Substitutions in a minibinder modelled against CdiI-YPIII

An arginine on a loop of the target, the immunity protein CdiI-YPIII of Yersinia pseudotuberculosis serotype O:3, faced a row of aspartates on a 63-residue minibinder. Every effect on binding described here, like every structure, was computed rather than measured.

Target sequence: MNDIVKSAWASVKMNTDFICVDTYSGYRSNQLDPLGVQHLSSPDVSDLDLGEMVKDALSHSRFVLPAPRTDIWIHPEVTFDLDLYDSRRTVERYDEWVKKLMVHYGYKTKRALFKDMKSCDICCNHDAITISPTRHEKLEVWGGTGLKGSDNVILSVDSSPTEIGAGLRLALSRCKG

Starting binder: MLEIYGFMFDSKDFKHLEEEFKKKLEKKKKEVEKKAGRKLTYEEFFAGHSKIGDDLIDELDNE

This is the structural model for those sequences.
Amino acid sequence: MNDIVKSAWASVKMNTDFICVDTYSGYRSNQLDPLGVQHLSSPDVSDLDLGEMVKDALSHSRFVLPAPRTDIWIHPEVTFDLDLYDSRRTVERYDEWVKKLMVHYGYKTKRALFKDMKSCDICCNHDAITISPTRHEKLEVWGGTGLKGSDNVILSVDSSPTEIGAGLRLALSRCKG
Amino acid sequence: MLEIYGFMFDSKDFKHLEEEFKKKLEKKKKEVEKKAGRKLTYEEFFAGHSKIGDDLIDELDNE
């Protein structure tokens, strides 16, 4: 598979209390990046400010493999960071994110935090910004069941922050579960 | 698109690849549970595996 395209990623989570935009980094699989940003705002944030949160999160995304390898073609622009790929540390970072939100908003349980939570995944490459709605499939799992590629919101890489924010709101409106 | 516990698996335009990835993930988890002699949460499962997402993608590419 020689058609991996340099990309940047972010995840967006929204419930009744907040919108959170987090930088994800990777290559074929991606993870929450401790060197990225985590933007937190009111769900009523303007499209302009929401789009700027998304752009900033994407700008911190890293195109990264854990280590050099010769058994497959790798993109020439990729860099390497083994620590980002330590799954134990990723789970720890995710748990810290959960705890931080629960303390900030006063949630007593994970069920309260994750209730009715929508998630969109964002990928930016040289062709487009693609915002993908998801289904809330389990308490802490968002996937693609019941959604199609036509549900994605596709924006020009030159889109204004306001257009990005509006596009994200459209994608959020398409989330299920 | 699958997002779980701080991991994101992007299968743009290929819903069937997401389903195959989910199946492999569940199969791998069951294998680990059998060796451990108990059920594991996904948090416990991911904590015990370095590069699980990347490794599963390698497996899918070899099929």

That arginine, R28, formed salt bridges with binder D54, D58 and D61. The binder's strands paired with target backbone at W142 and N30, while its F7 lay against a target helix. Each variant was compared with the parent, meaning the best design up to that point, and all substitutions were in the binder.

The first variant combined L2→Y, G6→I, F9→Y and H49→T, and predicted affinity decreased sharply. No reliable bound arrangement emerged. Binder G6 had made a backbone hydrogen bond with target L32, which a branched isoleucine may have obstructed, but any of the substitutions could have been responsible.

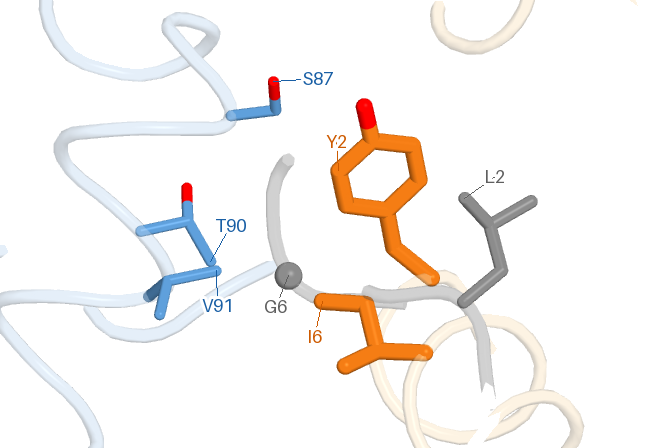
G6→I and L2→Y near target S87, T90 and V91, with the old binder laid onto the new pose, old side chains gray, new ones orange and target residues blue. Dashes in these pictures mark polar contacts in a single prediction; the discussion ignores those that don't recur across predictions.

Pairing F14→Y with E43→L was also expected to hurt greatly. Binder F14 had lacked a stable partner, whereas E43 had touched target V91 and formed a salt bridge with K110. Leucine cannot make that bridge, but the binder's placement was too uncertain to establish a cause.

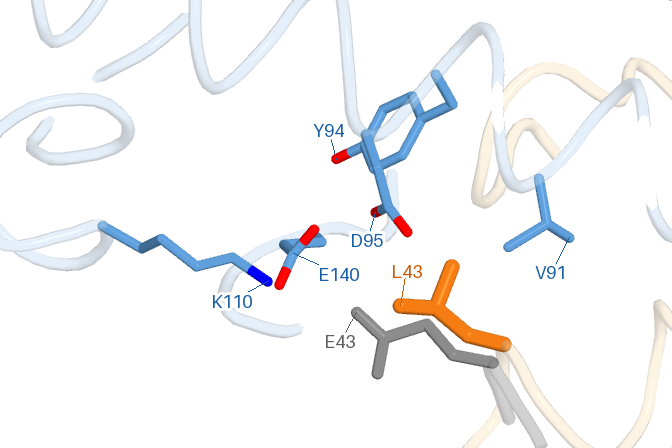
E43→L with target V91, Y94, D95, K110 and E140.

With Y5→F, E20→D, S50→N and K51→P, predicted affinity again fell steeply, leaving the starting design as the parent. The complex could not be modelled with confidence. Binder K51 had rested on target P66 and Y85, its backbone hydrogen-bonded to S87. Proline, rigid and lacking an amide hydrogen, may have distorted this binder loop.

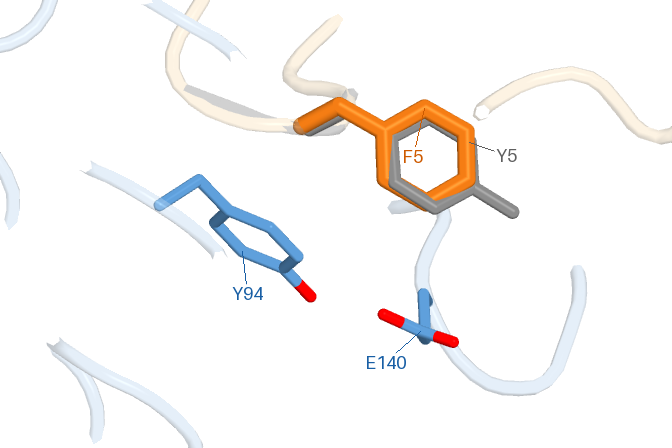
Y5→F with target Y94 and E140.

The variant carrying Y5→G, D13→N, F14→Y and K22→R increased predicted affinity and became the parent. Glycine gave up most of the tyrosine's packing against target Y94 and E140. Binder N13, unlike the aspartate, reached target I4 and hydrogen-bonded to the backbone of V5 and Y27, plausibly because an amide can donate to backbone carbonyls. Binder Y14 only grazed target R28, and R22 preserved the salt bridge to target E137. The individual contributions could not be separated.

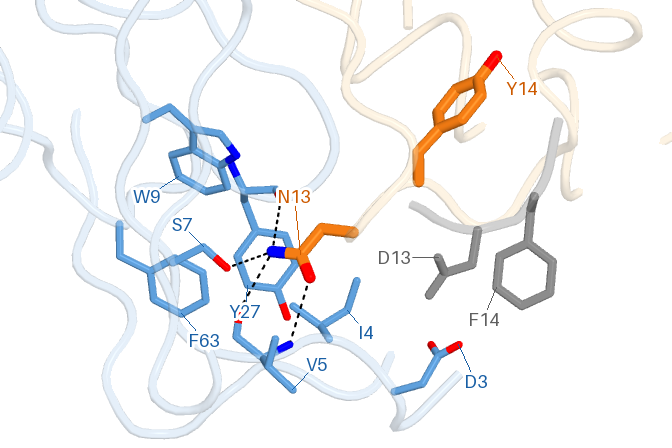
D13→N and F14→Y near target I4, V5 and Y27, with the old binder laid onto the new pose.

Introducing R22→H and D54→Y brought a large decrease in predicted affinity. No dependable pose remained. Binder R22 had paired with target E137, and binder D54 with target R28 and R69, so the loss of complementary charges was a likely explanation.

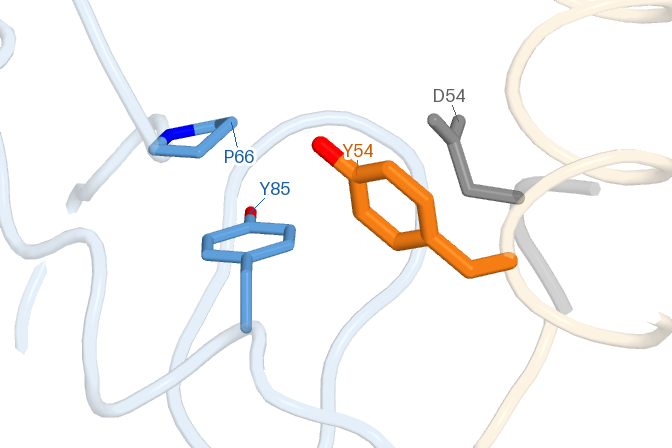
D54→Y near target P66 and Y85, with the old binder laid onto the new pose.

Together, K12→S, E43→L, H49→D and D58→E were expected to hurt. The short serine lost most of the lysine's packing against target C123 and T130, and binder D49 lacked the earlier backbone hydrogen bond to target S87. The leucine scarcely reached target V91. Binder E58 kept the bridge to target R28 and touched I72, but lost R69.

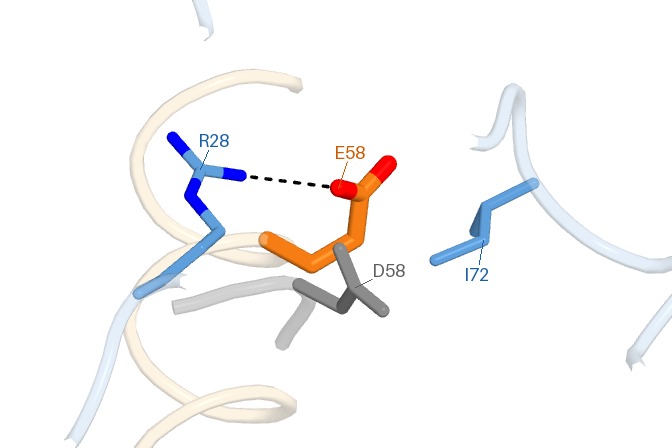
D58→E with target R28 and I72.

When E43→L and D58→E were instead combined with S11→F and R38→K, predicted affinity increased, and this variant became the parent. Binder L43 now lay against target V91 and Y94, placing a nonpolar side chain on a hydrophobic surface and removing a negative charge near target E140. Binder G5 gained backbone hydrogen bonds to target Y24 and E140. Binder E58 bridged only to target R69 and sat near the like-charged D71, while the new phenylalanine and lysine made no lasting contact. Since L43 had also appeared in poorer variants, any benefit from it seemed to depend on context.

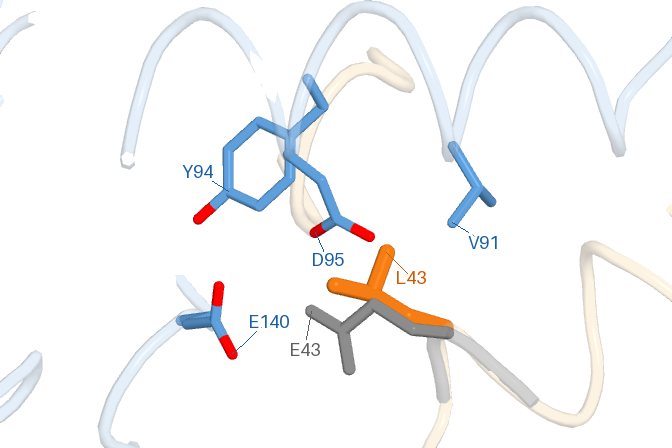
E43→L with target V91, Y94, D95 and E140.

Predicted affinity dropped far below the parent's with L2→F, M8→S, Y14→D and L43→E. Binder M8 had nestled among target W9, S11, Y24 and D121; serine kept the backbone pairing with N30 but packed only against Y24. Glutamate at binder position 43 surrendered the contacts with target V91 and Y94 and returned a negative charge beside E140. The phenylalanine's closer contact with target V141 evidently did not compensate.

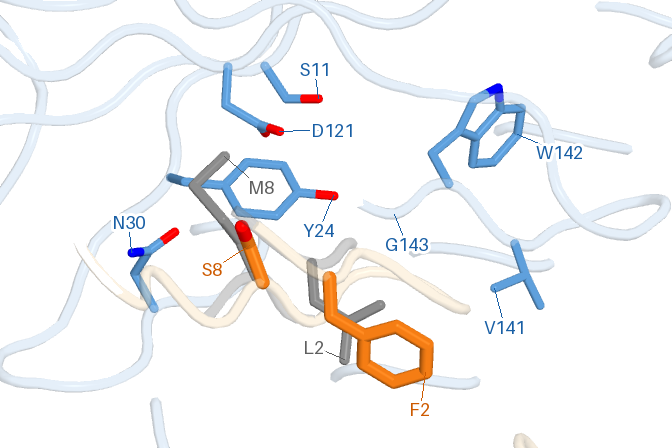
M8→S and L2→F with target S11, Y24, N30, D121 and V141.

The set L2→F, S50→N, K51→M and E58→D decreased predicted affinity. Binder N50 touched target D86 but kept only part of the serine's hydrogen bonding to S87. Yet the phenylalanine met target V141, the methionine added contacts with Y85 and S87, and the aspartate regained R28. The contacts did not readily explain the decrease.

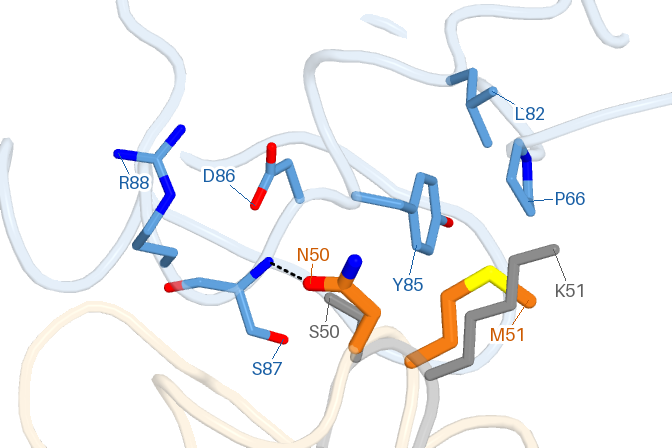
S50→N and K51→M with target P66, Y85, D86 and S87.

F7→S with E18→N was expected to hurt severely. The binder could no longer be placed reliably. Its F7 had covered target S87, T90 and V91, a surface that serine is probably too small to span. However, binder E18 had hydrogen-bonded to the backbone of target G144, so its replacement may also have mattered.

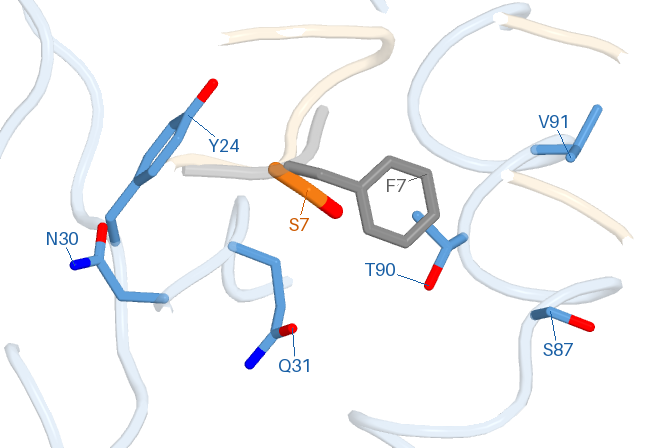
F7→S with target S87, T90 and V91.

After D10→N and Y14→D, predicted affinity was essentially unchanged, and the parent was retained. Binder position 10 lost its hydrogen bond to target W9, and position 14 had no steady partner before or after. That bond therefore appeared dispensable.

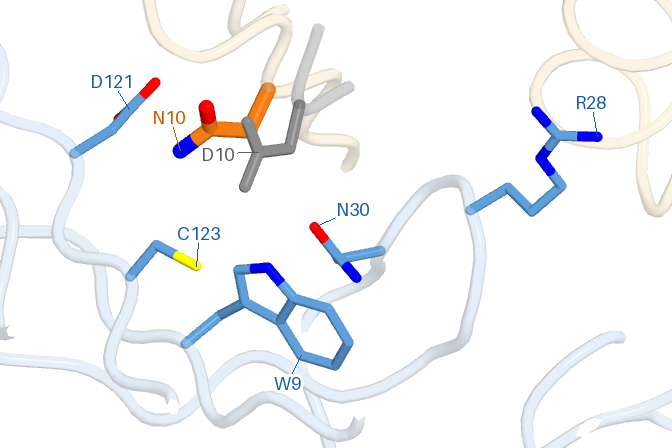
D10→N with target W9, D121 and C123.

A variant with L2→Y and D10→T showed a large decrease in predicted affinity. The tyrosine leaned on target V141, and the threonine lacked the bond to W9. Elsewhere, binder M8 lost contact with target W9, and binder G5 its backbone pairing with target E140. Every variant with an aromatic residue at position 2 had fared poorly, suggesting that a ring there disturbed the fit, although it was never tested alone.

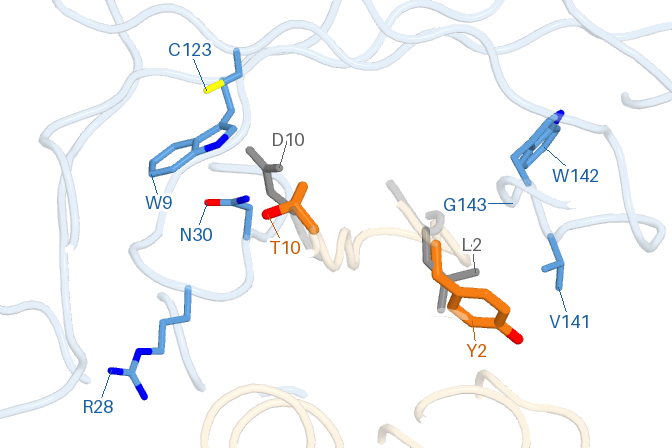
D10→T and L2→Y with target W9, R28, N30 and V141.

Y14→K and E58→D were expected to help slightly, and both were carried forward. The lysine found no regular partner. The shorter aspartate bridged to both R28 and R69 of the target and avoided D71, a plausible source of the small gain, although the same substitution had not rescued an earlier variant.

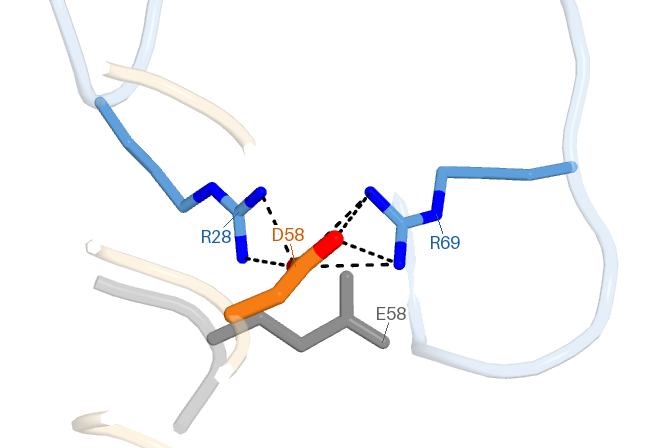
E58→D with target R28 and R69.

With L17→T and K51→G, predicted affinity increased, and both were kept. Binder position 17 made no persistent contact in either form. Glycine relinquished the lysine's packing on target P66 and Y85 and its backbone hydrogen bonds, while binder F46 and S50 gained hydrogen bonds to target S87. A more flexible loop may have settled better there, but the contacts alone did not account for the gain.

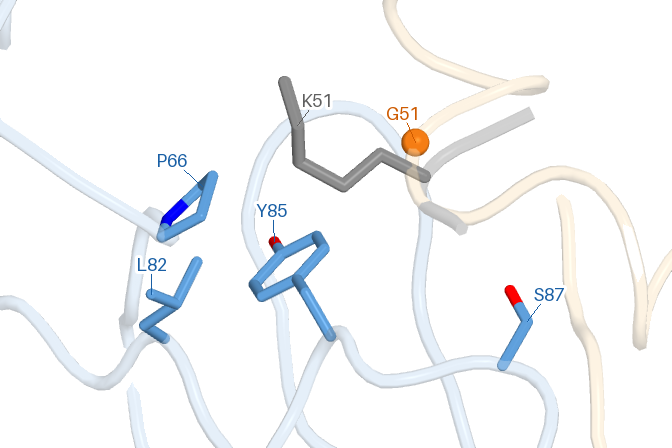
K51→G with target P66, L82, Y85 and S87.

This variant was the best overall, with predicted affinity far above that of the starting binder and a confidently modelled interface. It carried Y5→G, S11→F, D13→N, F14→K, L17→T, K22→R, R38→K, E43→L and K51→G.

Final binder: MLEIGGFMFDFKNKKHTEEEFRKKLEKKKKEVEKKAGKKLTYLEFFAGHSGIGDDLIDELDNE

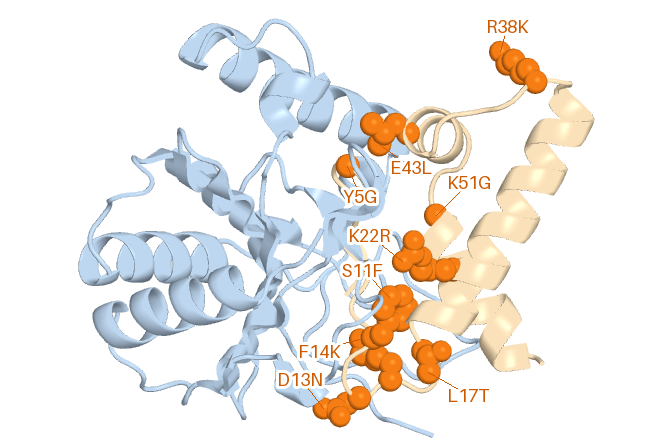
The final complex, with the target pale blue, the binder pale orange and side chains that differ from the start as orange spheres.

The predictions favored a binder that paired its backbone with the target's through positions 3, 5, 6 and 8, with glycine at 5 and 6. Nonpolar side chains supplied the packing: binder F7 on target T90 and V91, M8 against target W9 and Y24, and, in a suitable background, L43 on target V91 and Y94. Complementary charges accompanied them, with binder E3 facing target K13, R22 facing target E137, and aspartates at 54, 58 and 61 around target R28. In the loop beside target S87, the favored design had serine at 50 and glycine at 51. Although substitutions were only tested in groups, the predictions argued against aromatic residues at binder positions 2 and 54, serine at 7 or 8, isoleucine at 6 and proline at 51.